Changing a minibinder against a HEPN domain-containing protein

Our target is a HEPN domain-containing protein from Candidatus Desantisbacteria.

Target sequence: MAKKYNSKDLIKYTVAQMKRRRYATAHAFWVFAFENFLEEAYKKVTGSEPDPNLTNREITDLLGRRGYNWRQLKNLNWKRNQIIHNAFINEDESGEFSRLTEELGYVIFNDKKSLKERKEEIDTELALE

Starting binder, 83 residues: DDEDEIERLQKIVELVVDELVEDVAEKNGIKDEKKIEEIKERVKEKVREEFEEAKKKGYKDAKALLEQALIGAMKAIIIIANQ

Backbone model:
Amino acid sequence: MAKKYNSKDLIKYTVAQMKRRRYATAHAFWVFAFENFLEEAYKKVTGSEPDPNLTNREITDLLGRRGYNWRQLKNLNWKRNQIIHNAFINEDESGEFSRLTEELGYVIFNDKKSLKERKEEIDTELALE
Amino acid sequence: DDEDEIERLQKIVELVVDELVEDVAEKNGIKDEKKIEEIKERVKEKVREEFEEAKKKGYKDAKALLEQALIGAMKAIIIIANQ
Repeated sequence: MAKKYNSKDLIKYTVAQMKRRRYATAHAFWVFAFENFLEEAYKKVTGSEPDPNLTNREITDLLGRRGYNWRQLKNLNWKRNQIIHNAFINEDESGEFSRLTEELGYVIFNDKKSLKERKEEIDTELALE
Repeated sequence: DDEDEIERLQKIVELVVDELVEDVAEKNGIKDEKKIEEIKERVKEKVREEFEEAKKKGYKDAKALLEQALIGAMKAIIIIANQ
């Protein structure tokens, strides 16, 4: 049976894999987290699951009209496209992926708790060995 | 292009399998290169079989399968490595 993981779990898995230096695995979870977030946010604002034919760009545009930070979502979608199309799952030498993972986490949790408190919750999740 | 993205996803999953098997082997003290490569191929073959059926249904179905396959592969690799 196909179990659907929510974006909050997937971004925690992303962080857990990065701590273990499993960058390819972390990049895969990052993509899943972002795309599942888009579906979740779409359902929240429209009441329905997105049509399978809607692109990430179309969902992002709609969310922007509904109060989400459109430029932030476009930047995250641009990174998702880089990961998918380049097929390079590199070590995070520049820190770019770490920063994008933090940014995606802030978007997914949309929580008024301190960034430190939320980061510590993510860092203590040990979903996979 | 959806077909291109599906092929890219498959490539990513195979890189993930390589990464996971090597990490688990290192942590469990498995140094037999032949055994490591056998584990990698066994996991990739299972994923490929499942992925071929999902590709026929489009990108979202392929992605959902890869999500589940990745998580399942992580668990299975640990079990296989302990055999």

Every structure and binding outcome here is a computer prediction, and none has been measured.

If we change the binder's leucine 9 to glutamate, it is predicted to bind far worse. Leu9, in the first helix, rests against the target's Ile84, and the variant has no reliable bound structure. Presumably a charge is costly against that greasy side chain. We keep the starting design.

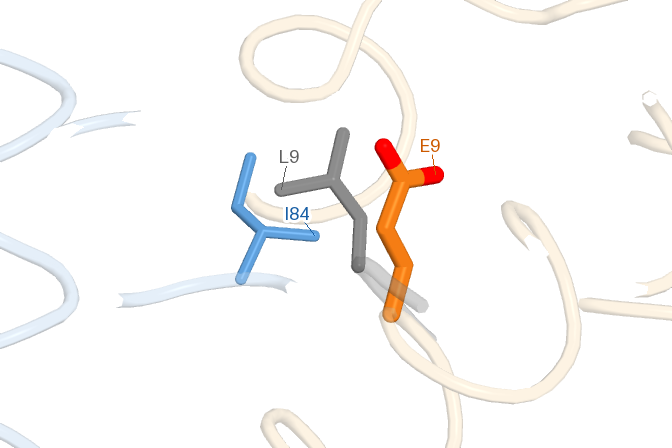
Leucine 9 to glutamate beside target Ile84, with the old side chain gray, the new one orange and the target blue. Dashes in these pictures mark polar contacts in a single prediction; the discussion ignores those that don't recur across predictions.

The variant with glutamate 19 to glutamine and glutamate 67 to glutamine is a weaker predicted binder than the starting design. In the first helix, Glu19 hydrogen bonds to the target's backbone at Tyr23, Ala24 and Thr25, and to the Thr25 side chain; glutamine only grazes Ala24. In the third helix, Gln67 keeps the bond to target Asn36 but leaves Tyr5 and Leu10. Either change could be responsible, and neither stays.

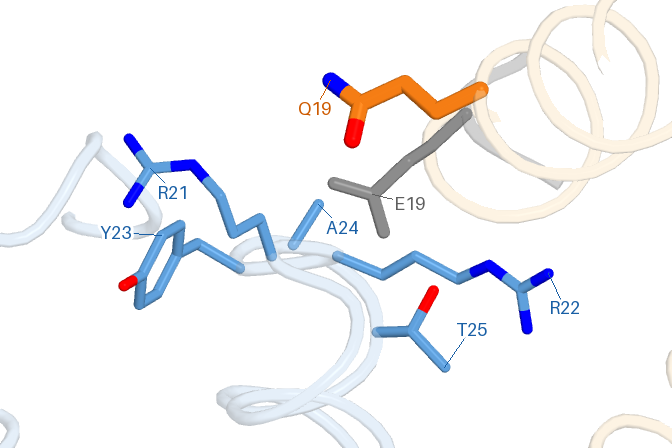
Glutamate 19 to glutamine, with target residues Arg21 through Thr25.

Changing glutamate 19 to lysine and tyrosine 59 to glutamate greatly weakens the modelled association, leaving no credible pose. Lysine cannot accept the backbone hydrogen bonds that Glu19 does. Tyr59, in the third helix, bonds to the target's Glu35 and Arg80, and a glutamate there might repel Glu35. We cannot apportion the blame, and we drop both.

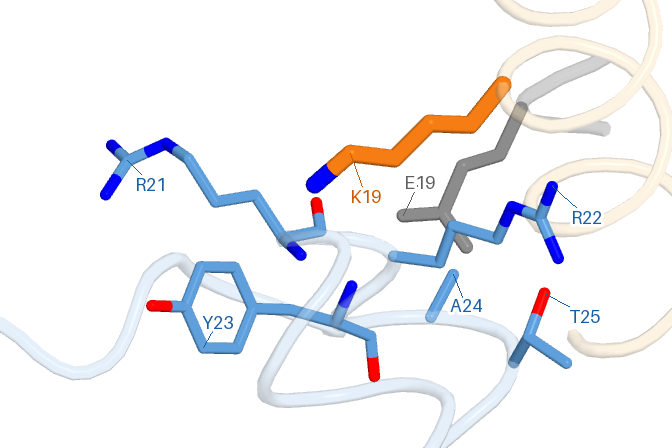
Glutamate 19 to lysine, overlaid on the earlier pose, with target Arg21 through Thr25.

Now take glutamate 5 to aspartate with arginine 8 to leucine. The predicted consequence is much weaker binding. In the first helix, Glu5 forms a salt bridge with target Arg80 and a hydrogen bond with His85, while Arg8 bonds to the His85 backbone. Aspartate may be too short, and leucine cannot make such a bond, but the variant's placement is too uncertain to tell. We discard it.

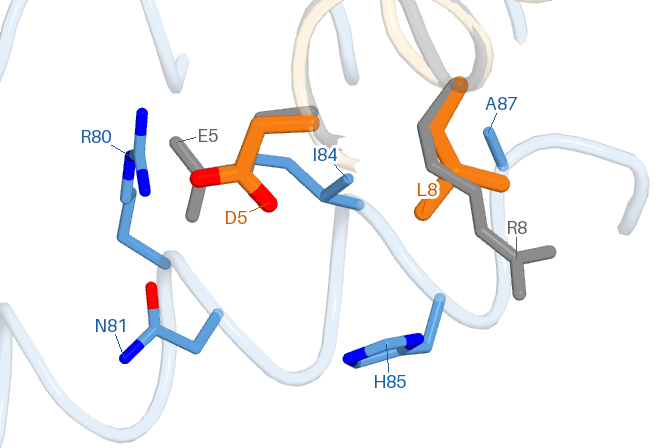
Glutamate 5 to aspartate and arginine 8 to leucine, near target Arg80, Ile84 and His85.

The variant with glutamate 67 to glutamine and leucine 70 to alanine looks, in the prediction, like a worse binder. Gln67 again loses the target's Tyr5 and Leu10. Leu70 lies against target Phe29 and Phe32, whereas alanine reaches only Phe29. Thinner packing on this aromatic patch is a plausible cause, though the two changes are not separated. Both are set aside.

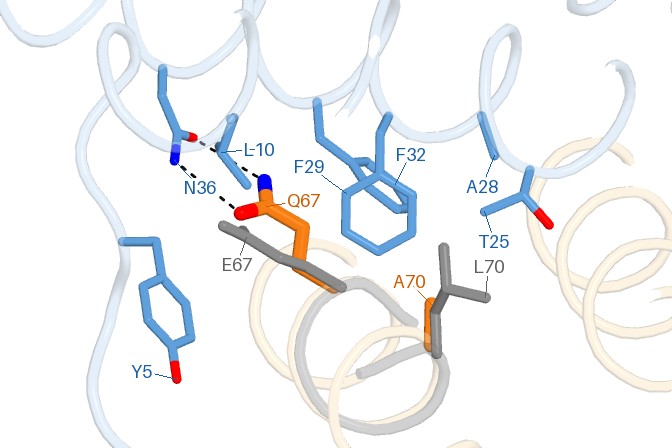
Glutamate 67 to glutamine and leucine 70 to alanine, with target Tyr5, Leu10, Phe29, Phe32 and Asn36.

Give the binder glutamate 19 to methionine, and it is expected to bind far worse. No dependable pose emerges. Methionine has the length but no oxygens to accept hydrogen bonds from the target's backbone, which suggests that filling the space is not enough. Glu19 stays.

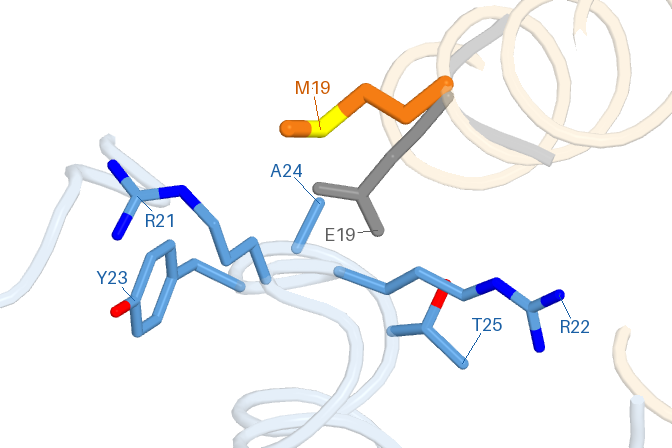
Glutamate 19 to methionine, overlaid on the earlier pose, with target Arg21 through Thr25.

Set against the best design so far, the glutamate 5 to leucine variant is a much weaker predicted binder. The salt bridge to target Arg80 and the hydrogen bond to His85 vanish, and leucine merely brushes Ile84 and His85. This site seems to need polar pairing, so we keep Glu5.

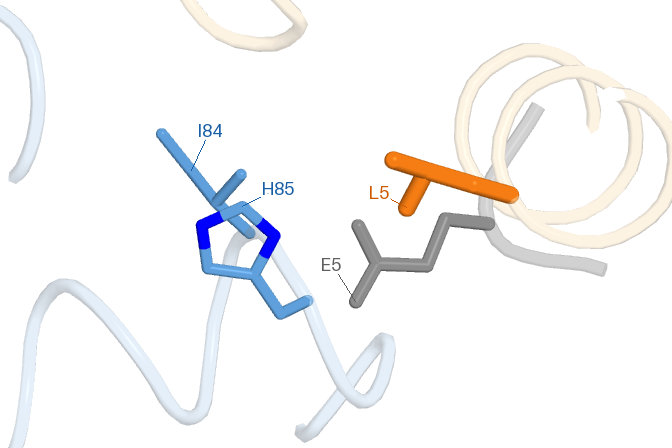
Glutamate 5 to leucine beside target Ile84 and His85, with the old binder overlaid on the new pose.

Changing leucine 20 to methionine sharply weakens the computed association. Leu20, in the first helix, sits against target Arg22 and Thr25, while methionine only skims Thr25 and Phe29. The binder's Glu5 also loses its bond to target His85. Both side chains are hydrophobic, so leucine's branched shape may be what matters, and we retain it.

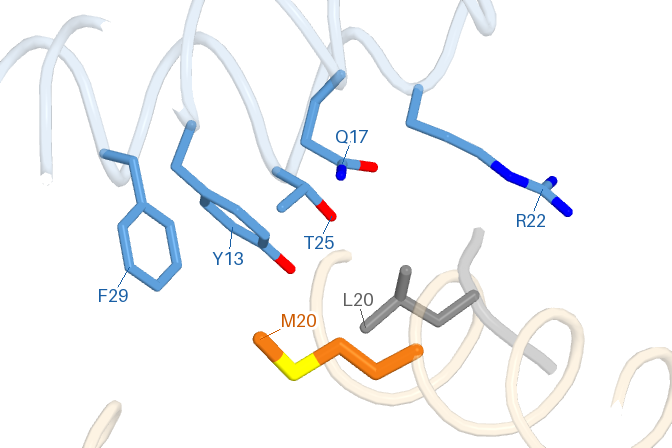
Leucine 20 to methionine, with target Arg22, Thr25 and Phe29.

For lysine 60 to arginine, the expected consequence is weaker binding. Lys60, in the third helix, leans on Pro52 in a target loop, but arginine finds no lasting contact. Preserving the charge apparently does not preserve the fit, and lysine remains.

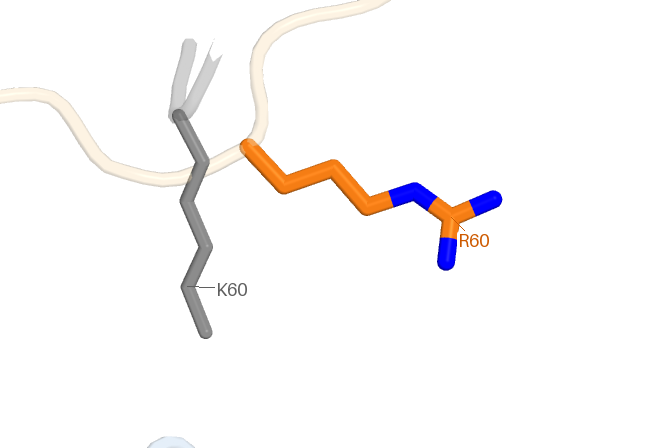
Lysine 60 to arginine, with the old binder overlaid on the new pose and no target residue close enough to draw.

The variant with glutamate 19 to glutamine alone looks like a worse binder in the prediction. The hydrogen bonds to target Tyr23, Ala24 and Thr25 disappear, and new contacts elsewhere do not compensate. Glutamine is nearly the same shape, so we can infer that the charged carboxylate, a strong acceptor for backbone NH groups, is the important feature. We still hold the starting design.

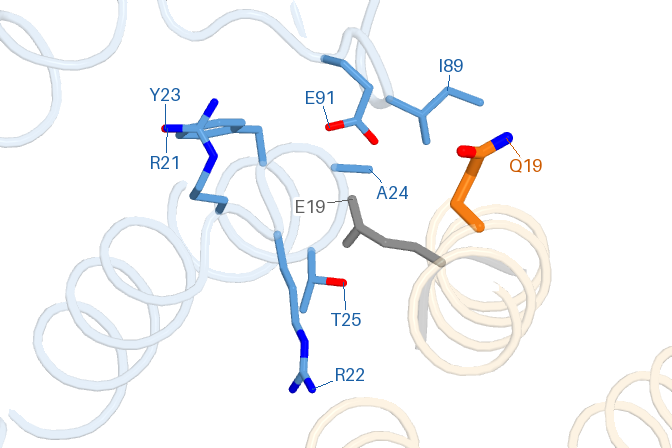
Glutamate 19 to glutamine, with target Arg21 through Thr25, Ile89 and Glu91.

If we change valine 16 to alanine, the binder is predicted to bind better. Val16, in the first helix, presses on target Ala24 and Thr25. Alanine still touches Thr25 and adds a hydrogen bond to it through its own backbone. The binder's Ile12, Glu19 and Ile71 gain contacts with target Ala28, Tyr23 and Tyr13, respectively. Perhaps the smaller side chain lets the helix settle closer. This becomes the best design so far.

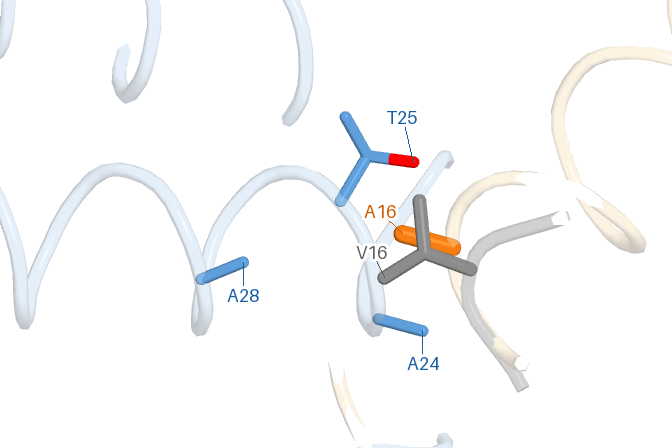
Valine 16 to alanine, with target Ala24, Thr25 and Ala28.

Against that design, the leucine 70 to lysine variant is a far weaker predicted binder. Lysine leaves target Phe29 for Phe32 and a hydrogen bond with Asn36. The binder shifts, and its Tyr59 loses hold of target Glu35. A charge probably sits poorly on the aromatic patch, even with a new hydrogen bond. We keep Leu70.

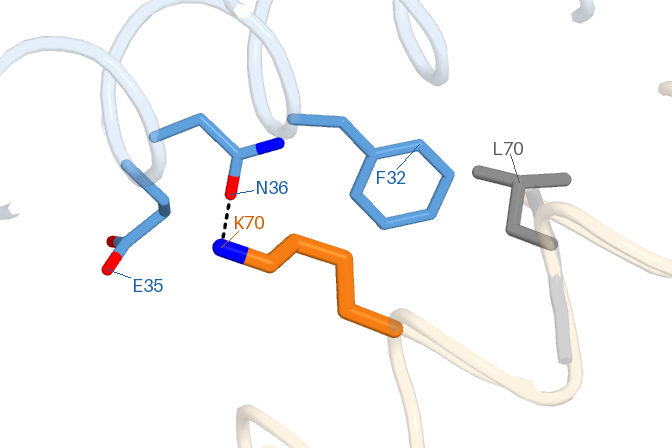
Leucine 70 to lysine, with target Phe32, Glu35 and Asn36 and the old binder overlaid on the new pose.

Changing phenylalanine 51 to isoleucine and methionine 74 to glutamate strengthens the modelled association. Position 51, in the second helix, has no stable target contact either way. Position 74, in the third, trades packing on target Phe29 for a salt bridge with Arg22, while the binder's Ala16 loses its hydrogen bond. The bridge is a tempting explanation, but neither change is tested alone. Both join Ala16 in the best design so far.

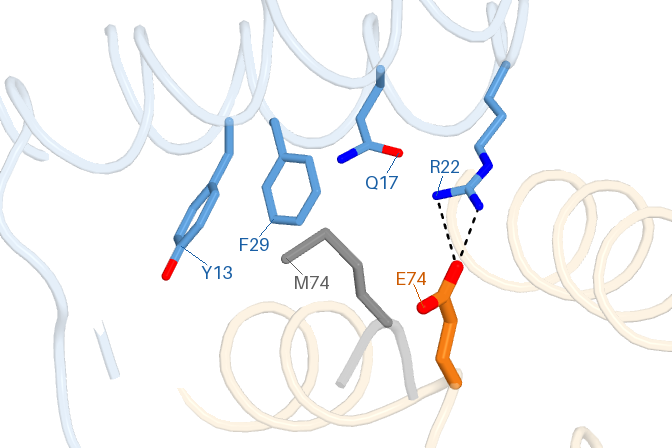
Methionine 74 to glutamate, with target Tyr13, Gln17, Arg22 and Phe29.

With arginine 8 to alanine and leucine 65 to alanine, predicted binding is roughly preserved. Ala8 still touches target Ile84 but gives up His85, and position 65, in the third helix, stays off the target. The binder's Ala16 regains its hydrogen bond and its Leu66 meets target Phe32, possibly offsetting the loss. Arg8 seems dispensable here, but we adopt neither change.

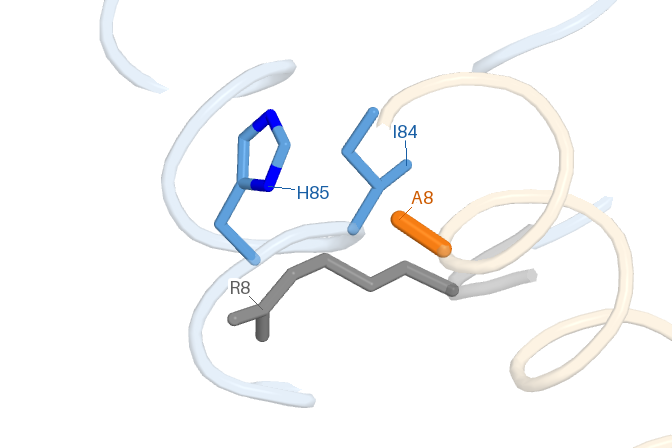
Arginine 8 to alanine, with target Ile84 and His85.

The variant with aspartate 23 to tyrosine and leucine 65 to valine looks neither better nor worse in the prediction. In the first helix, Asp23 forms a salt bridge with target Arg22; tyrosine packs against that arginine instead, perhaps a fair exchange. Val65 only grazes target Ala2. We do not carry these forward.

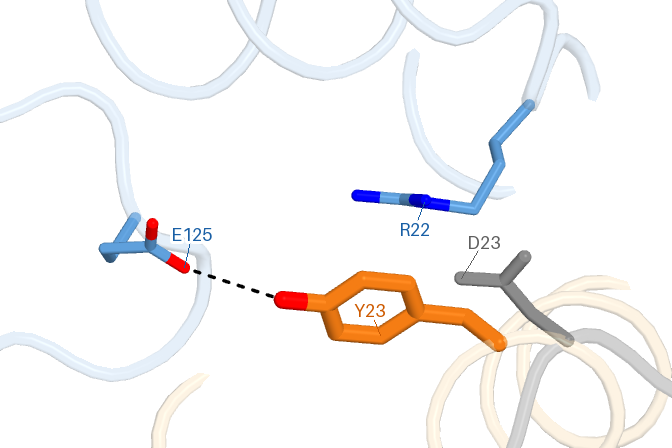
Aspartate 23 to tyrosine, with target Arg22 and Glu125.

If we change aspartate 23 to glutamate, the binder is expected to bind about the same. The longer acid bridges to target Arg20 as well as Arg22, but the binder's Ile12 loses target Ile84 and its Leu20 loses Arg22. Gains and losses may cancel, and Asp23 stays.

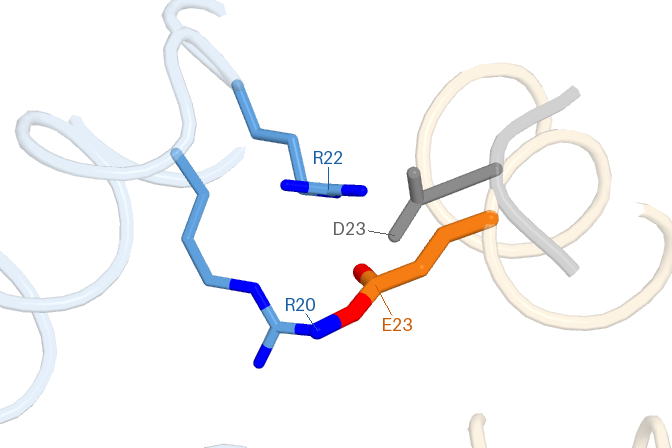
Aspartate 23 to glutamate, with target Arg20 and Arg22.

The leucine 15 to lysine variant is predicted to be about equivalent to the best design so far. Leu15, in the first helix, rests on target Ile89, whereas lysine scarcely reaches Ala24. The binder's Lys63 loses its salt bridges to target Glu35 and Glu39, while its Ala16 recovers the hydrogen bond. The contacts do not clearly explain the tie, and we keep leucine.

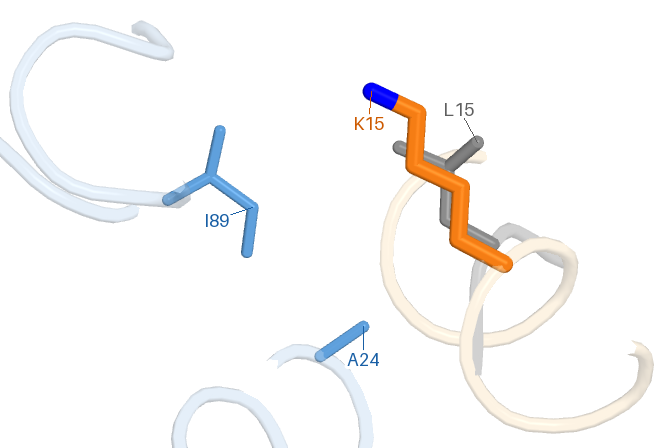
Leucine 15 to lysine, with target Ala24 and Ile89.

The best design overall therefore carries valine 16 to alanine, phenylalanine 51 to isoleucine and methionine 74 to glutamate. It is predicted to bind far better than the starting design, with a confidently modelled interface.

Final sequence: DDEDEIERLQKIVELAVDELVEDVAEKNGIKDEKKIEEIKERVKEKVREEIEEAKKKGYKDAKALLEQALIGAEKAIIIIANQ

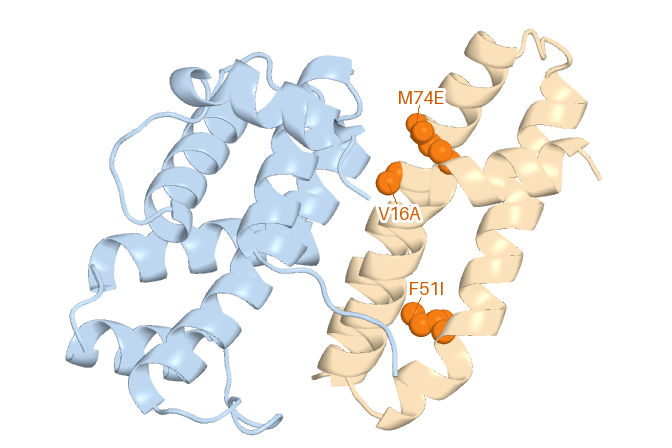
The final complex, with the target pale blue, the binder pale orange and the changed side chains as orange spheres.

So what does this target want? On the binder's first helix, the predictions favor Glu19 facing the target backbone from Tyr23 to Thr25, and Glu5 paired with target Arg80 and His85. They favor leucines at binder positions 9 and 20, and a small alanine at 16. Positions 8, 15 and 23 appear more forgiving.

On the third helix, they favor Leu70 against target Phe29, Lys60 against Pro52 and, with Ile51 alongside, Glu74 near Arg22. The binder's Tyr59, Lys63 and Glu67 supply polar contacts around target Glu35 and Asn36, though none is changed alone. The predictions argue against removing the acids at binder positions 5 and 19, putting charges at 9 or 70, and assuming that a similar side chain will fit as well as the one it replaces.